The target is methylated-DNA--protein-cysteine methyltransferase from Alphaproteobacteria.

Target sequence: MARLSIDSPLGPLMLTGDGSALTELGWGRFERDEPDALLEETARQLESYFAGRLQRFALPLEPAGTPFRRSVWDGMLAIPYGGTATYGGMAKMLGSAPRAVGGACGANPIPIIIPCHRVLASGGAPGGYSGHGGLDTKAWLLALEHRHANVGQGDAIGTEQLALL

Starting minibinder sequence: REYELDRMREYELDGRGRIATVIVFRDEDGNRYAPVIERLRRRDRDGDDRVRIYAVRHFRLPRRR

Folding the sequences together gives this model.
């Protein structure tokens, strides 16, 4: 397993991959890094994200979880940079309940890159955040994205008919 | 801005485990978008699903006529 510790505005981050995909992002440092090209690219994209220069990660991700948890994480990935959705809205889409969605949000093995910070309680209330720093970290991430979301070019959504394969 | 997530559909692309997951959502102005998550699903030795995400793309859907 590859592993890499990097600095960030949110403190040190621990990246773990299997050689082909990123599997975990945590807070802290490994005693000994053992990086590969994928984790070095992950670090480069994270640096660009924190600088407000990257709005969409392009990385192979393999988050371990149940089918339900993976569907919640897919829903998170669908939320545009600088945007939000609600636990209730996501639960309705998935035929589930807000508490179950919240549990899956907290179980996100790759926070920041799988953007659980973009899921809020109704009325804009923050809900929870399981990453280091809790709701302060969530607010920081949302503020970063809000600051850069109206650049236009980084949030470009093409106008085209969806061809369903 | 707040998005309303409408539905999620999976489409198998090639019978070899390549899958597109399409999620339809709306913004506050009523514009519809269809983010597409491309992934590879395979089973490991224990029969557990392994799912690798390769890309997330967002497409604006055409307006209904």
């Amino acid at each position: 397993m590859a592993r890499l510790s990097i600095d960030s505005p949110l403190g040190p981050l621990m990246l773990t991959g299997d050689g082909s995909a990123l599997t975990e992002l945590g807070w802290g440092r490994f005693e000994r890094d053992e990086p590969d090209a994928l984790l070095e690219e992950t670090a480069r994209q994270l640096e660009s994200y924190f600088a407000g220069r990257l709005q969409r990660f392009a990385l192979p991700l393999e988050p371990a979880g149940t089918p339900f948890r993976r569907s919640v994480w897919d829903g998170m990935l669908a939320i545009p940079y600088g945007g939000t959705a609600t636990y209730g809205g996501m639960a309705k889409m998935l035929g589930s309940a807000p508490r179950a969605v919240g549990g899956a949000c907290g179980a996100n093995p790759i926070p920041i890159i799988i953007p659980c910070h973009r899921v809020l309680a109704s009325g804009g209330a923050p809900g929870g955040y399981s990453g280091h720093g809790g709701l302060d970290t969530k607010a920081w991430l949302l503020a970063l994205e809000h600051r850069h979301a109206n650049v236009g070019q980084g949030d470009a959504i093409g106008t085209e008919q969806l061809a369903l394969l | 801005r707040e998005y309303e997530l409408d539905r999620m559909r999976e489409y198998e692309l090639d019978g070899r485990g390549r899958i597109a997951t399409v999620i339809v959502f709306r913004d506050e102005d009523g514009n519809r978008y269809a983010p597409v998550i491309e992934r590879l699903r395979r089973r490991d030795r224990d029969g557990d699903d392994r799912v690798r995400i390769y890309a997330v793309r967002h497409f604006r859907l055409p307006r209904r006529r």

All structures and outcomes here come from computing and comparing models, not from measurement.

## Step 1: L5F

L5F puts an aromatic ring on the binder's first strand, where leucine rests against the target's A85, M90 and M93. Note that this mutation is expected to leave the complex about as strong as before. Phenylalanine keeps those partners and also reaches target G75, I79 and G89. The patch apparently has room for a larger hydrophobic residue without rewarding it. The starting design remains the running best.

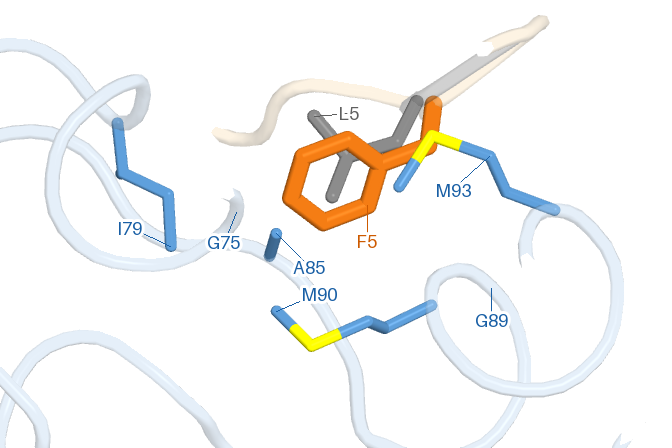
L5F beside target G75, I79, A85, G89, M90 and M93, with the old side chain gray, the new one orange and target residues blue. Only one of the repeated predictions is pictured each time, with dashes for its possible hydrogen bonds; the text follows the consensus of the predictions, so the two can differ.

## Step 2: L13G

L13G removes a binder loop side chain that has no stable contact with the target. The prediction places it level with the running best. Glycine makes no lasting contact either, although the binder's L61 now meets target I157. This leucine probably contributes little to the interface, and the mutation is not kept.

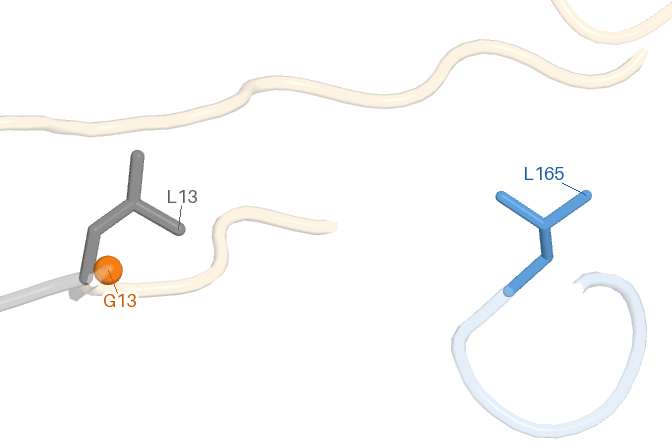
L13G, shown with target L165.

## Step 3: L5G

L5G strips away the first-strand side chain that lies against target A85, M90 and M93. Predicted affinity after L5G stands far below that of the running best, so leucine stays. The variant cannot be placed reliably on the target, leaving no new contacts to read. Since leucine and phenylalanine both serve here, the position likely needs hydrophobic bulk, and glycine may also loosen the strand.

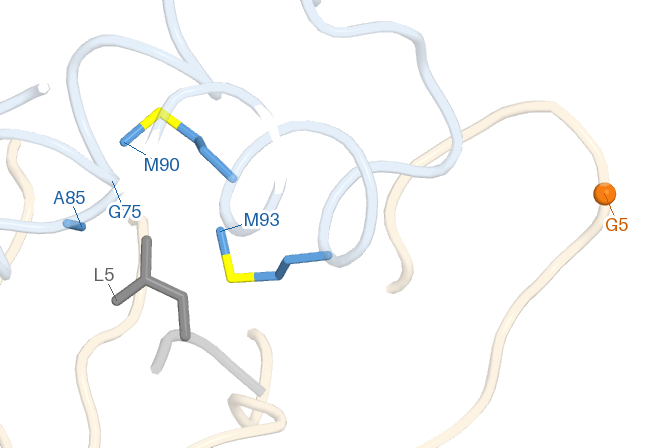
L5G laid onto the earlier design's pose, with target G75, A85, M90 and M93.

## Step 4: Y54M

On the binder's fourth strand, Y54M replaces a tyrosine that only grazes target L59 with a slimmer, flexible methionine. Modelled binding strength for this variant seems much higher than for the running best. Yet methionine has no consistent target partner, so the contacts do not explain the gain. One possibility is that losing the rigid ring lets the strand settle more comfortably. Y54M is carried forward.

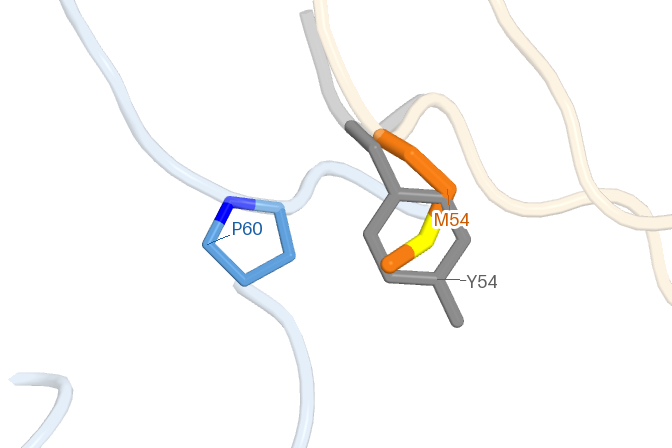
Y54M, shown with target P60.

## Step 5: A34Y

Let's talk about A34Y, which enlarges a third-strand alanine touching target L165. It is predicted to hurt binding relative to the running best, and is dropped. Tyrosine still touches L165, but binder L5 loses target A85, binder I23 loses target D74, and binder R52 loses its salt bridge to target D18. These scattered losses suggest that accommodating the ring shifts the binder's seating.

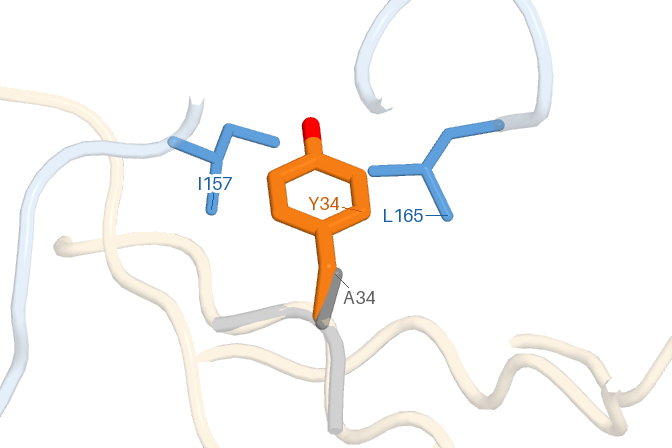
A34Y, shown with target I157 and L165.

## Step 6: V51W

V51W places tryptophan on the fourth strand, where valine leans on target R70. The computed effect on binding is roughly neutral, and the running best stands. Tryptophan leans on the same arginine, while binder M8 loses touch with target D74. An aromatic ring can stack favorably with arginine, but here the extra surface finds no new partner and seems to add little.

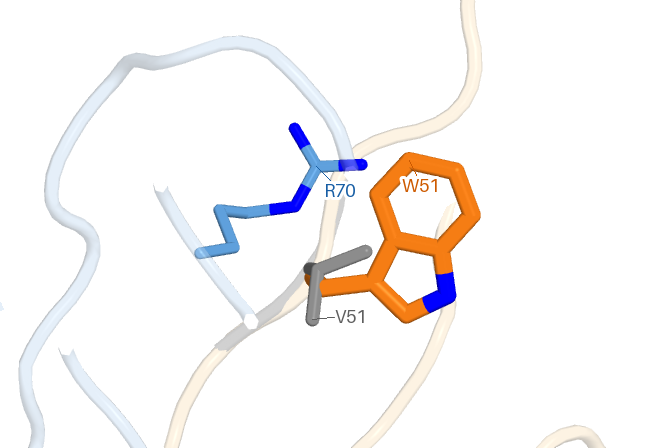
V51W, shown with target R70.

## Step 7: V51R

V51R gives the same position, with its valine against target R70, a long, positively charged side chain. Note that V51R is expected to strengthen the complex, and it joins Y54M in the running best. The arginine merely brushes target E62. Elsewhere, binder I37 gains contact with target L77, and binder I53 loses target P63. No strong direct interaction accounts for the improvement; a flexible polar residue may simply suit this spot better than a hydrophobic one.

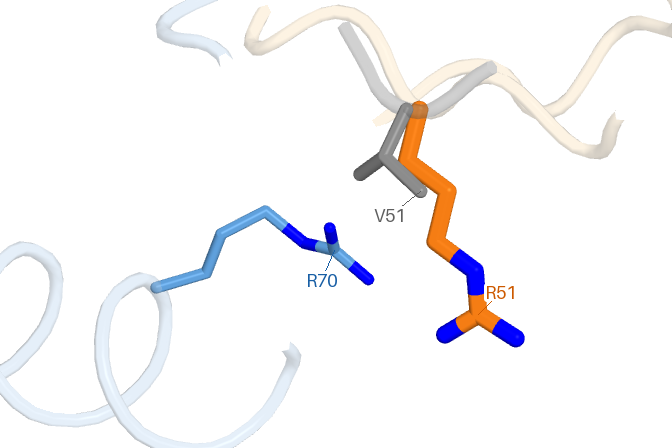
V51R, shown with target R70.

## Step 8: D6L

D6L trades a negative charge for a hydrophobic side chain on the first strand, where aspartate makes only glancing contact with target M93. Modelling places the variant level with the running best, so aspartate stays. Leucine hardly engages M93 either. Although it sits next to binder L5, it probably faces elsewhere, since neighboring side chains on a strand point in opposite directions.

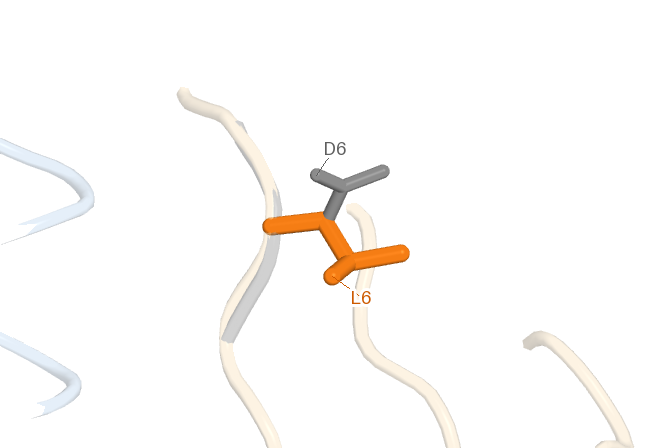
D6L, with no target residue close enough to be drawn.

## Step 9: V56G

V56G removes the fourth-strand valine side chain that sits against target L77. Computed affinity after this mutation stands far below that of the running best, and valine is retained. The prediction yields no trustworthy arrangement of the complex. Valine offers hydrophobic surface and favors strand geometry, whereas glycine does neither, so the loss could reflect poorer packing, a less stable strand, or both.

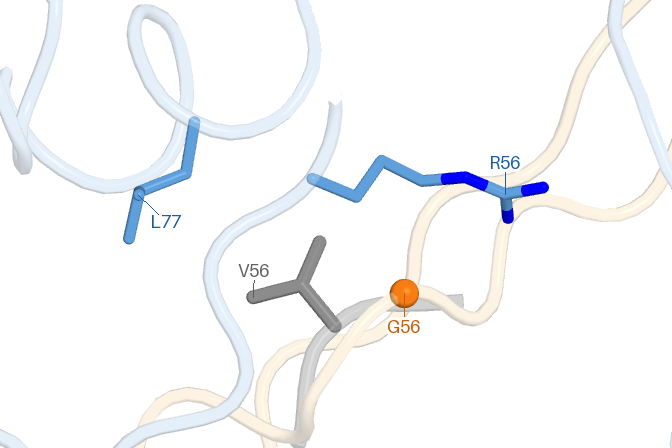
V56G laid onto the earlier design's pose, with target R56 and L77.

## Step 10: I53Y

I53Y alters a fourth-strand isoleucine that both nestles against target L61 and forms a backbone hydrogen bond with it. Predicted binding strength for the variant is much lower than for the running best, so it is set aside. Tyrosine preserves both interactions, adds contacts with target P63, D74 and L77, and hydrogen bonds to D74.

Farther away, binder H58 loses its backbone hydrogen bond to target D155, and binder F59 also parts from D155. Binder V22 moves from target L164 to L165, while binder R52 gains packing against target E62. The ring may be too large to fit without disturbing the rest of the interface. More contacts at one residue need not make a better design.

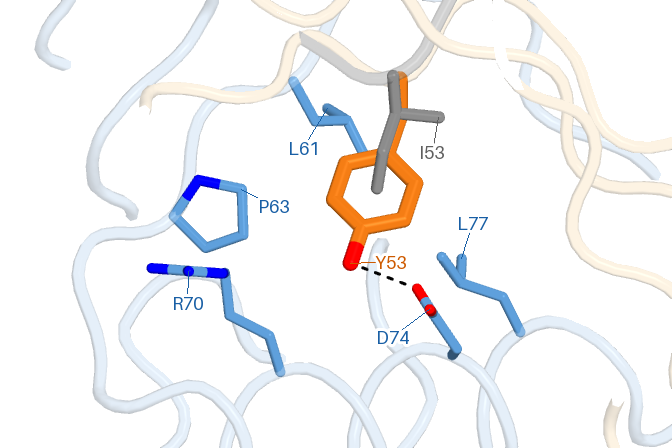
I53Y among target L61, P63, R70, D74 and L77.

## Step 11: R39K

Let's talk about R39K, which keeps the positive charge of a third-strand arginine salt-bridged to target D74. It is predicted to help binding, and becomes part of the running best. Lysine maintains the bridge. Binder I23 loses target D74, binder R52 loses target P60, and binder R51 comes near the like-charged target R70. None of this obviously explains a gain, though lysine's smaller charged group may fit more easily beside D74.

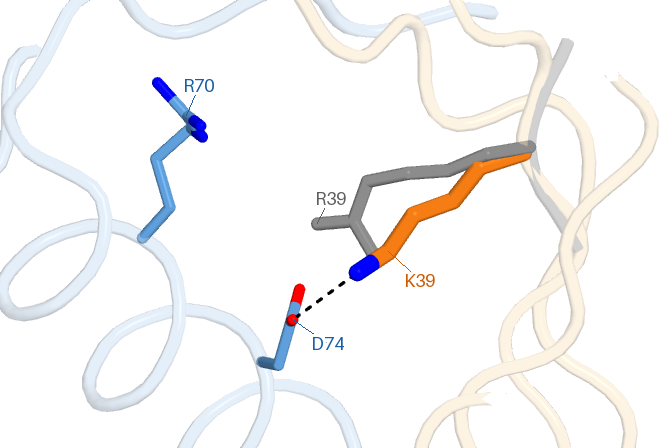
R39K, shown with target R70 and D74.

## Step 12: R51E

R51E reverses the charge of the fourth-strand arginine now lying close to target R70. Its predicted effect on binding is about neutral, so arginine stays. Glutamate forms a salt bridge with R70 but also approaches the negative target D74, and binder I23 regains contact with D74. With both charges nearby on the target, the mutation may just exchange one repulsion for another.

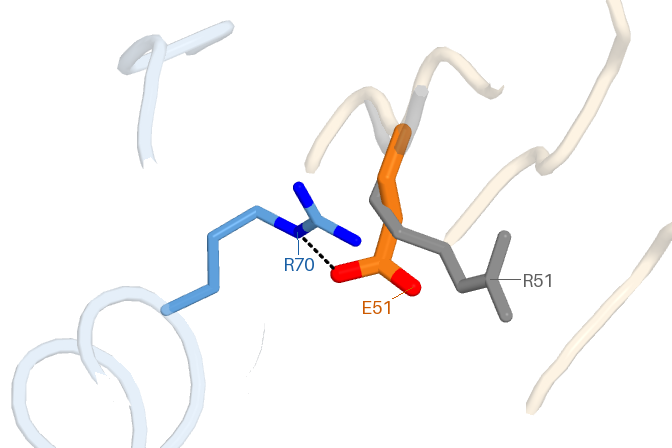
R51E, shown with target R70.

## Step 13: P35A

P35A replaces a third-strand proline that rests on target A78. Note that this mutation is expected to strengthen the complex over the running best, and it is carried forward. Alanine still rests on A78, and binder H58 gains a hydrogen bond to that residue's backbone while losing target R56. Binder I23 recovers target D74, and binder L5 exchanges target A85 for G75. Proline restricts the backbone and lacks an amide hydrogen, so alanine plausibly allows a more regular strand.

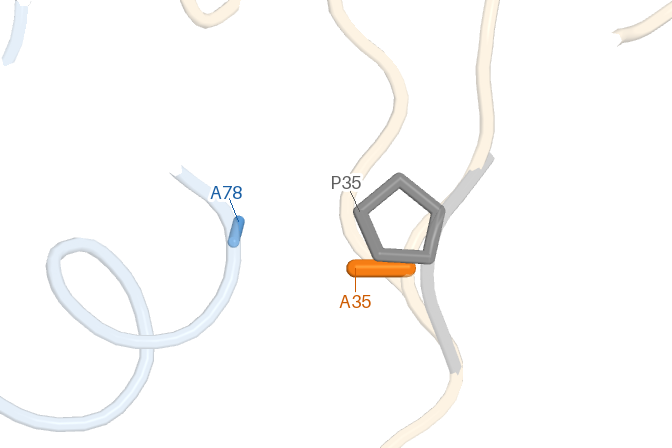
P35A, shown with target A78.

## Step 14: R1M

R1M removes the side-chain charge from the first residue of the binder's opening loop, which shares a backbone hydrogen bond with target T84. The calculation places it level with the running best, and it is not adopted. Methionine makes the same bond. Because that bond uses only main-chain atoms, the choice between these side chains probably matters little.

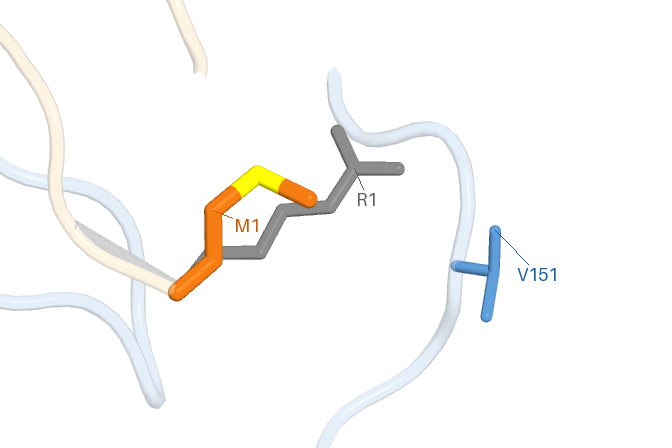
R1M, shown with target V151.

## Step 15: Y3F

Y3F takes the hydroxyl off a loop tyrosine that lies against target P80 and G83 and bonds, backbone to backbone, with target T84. Expected affinity after Y3F stands level with that of the running best, which keeps its tyrosine. Phenylalanine reproduces all these interactions, suggesting that the ring and backbone do the work.

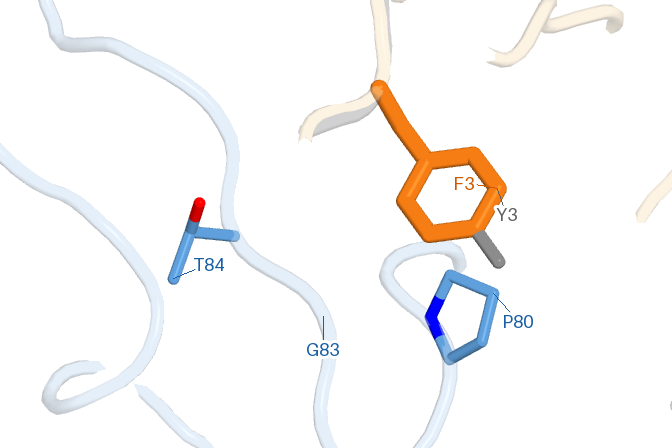
Y3F, shown with target P80, G83 and T84.

## Step 16: R57V

R57V puts a short, branched residue on the fourth strand, in place of an arginine that just skims target Q161. Modelled binding strength seems about the same as for the running best, so arginine remains. Valine has only marginal contact with target R56, and binder L61 loses target L165. Neither side chain appears to carry much of the interface.

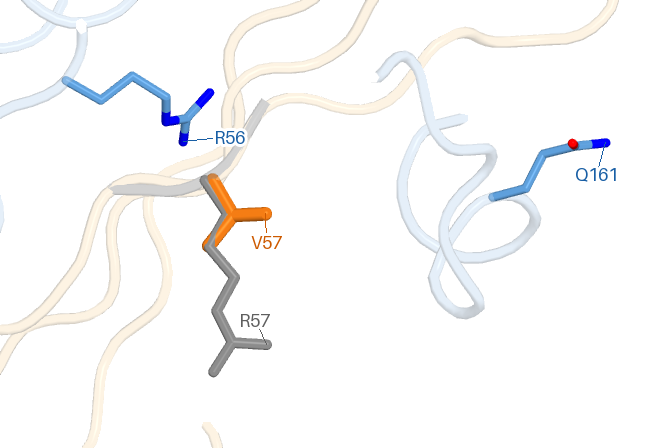
R57V, shown with target R56 and Q161.

## The resulting design

The overall best is P35A+R39K+V51R+Y54M. It is predicted to bind far better than the starting design, with a confidently modelled interface.

Final sequence: REYELDRMREYELDGRGRIATVIVFRDEDGNRYAAVIEKLRRRDRDGDDRRRIMAVRHFRLPRRR

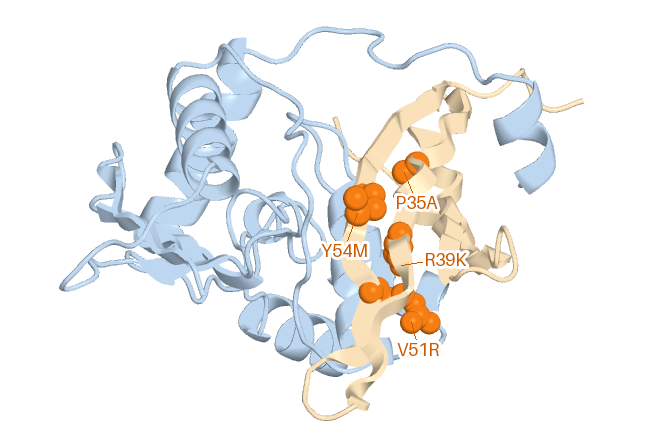
The whole final complex, with the target pale blue, the binder pale orange and side chains that differ from the start as orange spheres.

## What this target wants

The predictions favor hydrophobic side chains of suitable size at three binder positions: leucine or phenylalanine at 5 against target M90 and M93, valine at 56 against target L77, and isoleucine at 53 against target L61. Binder M8, I23, F25 and I37 extend this packing, although no mutation tests them. Either tyrosine or phenylalanine at binder position 3 covers target P80, and backbone hydrogen bonds tie the binder to target T84, L61 and D155.

Positive side chains meet the target's acidic residues. Lysine is preferred to arginine at binder position 39, opposite target D74. Binder R42, R50 and R52 bridge to target E62, with R52 also reaching target D18. Binder position 51 appears to favor a charged residue of either sign. Methionine at 54 and alanine at 35 are also favored, perhaps through strand shape, since neither gains a target partner.

The predictions argue against glycine at binder positions 5 and 56 and against tyrosine at 34 and 53. They give little reason to add bulk or a salt bridge merely to create a contact, without checking what happens across the rest of the interface.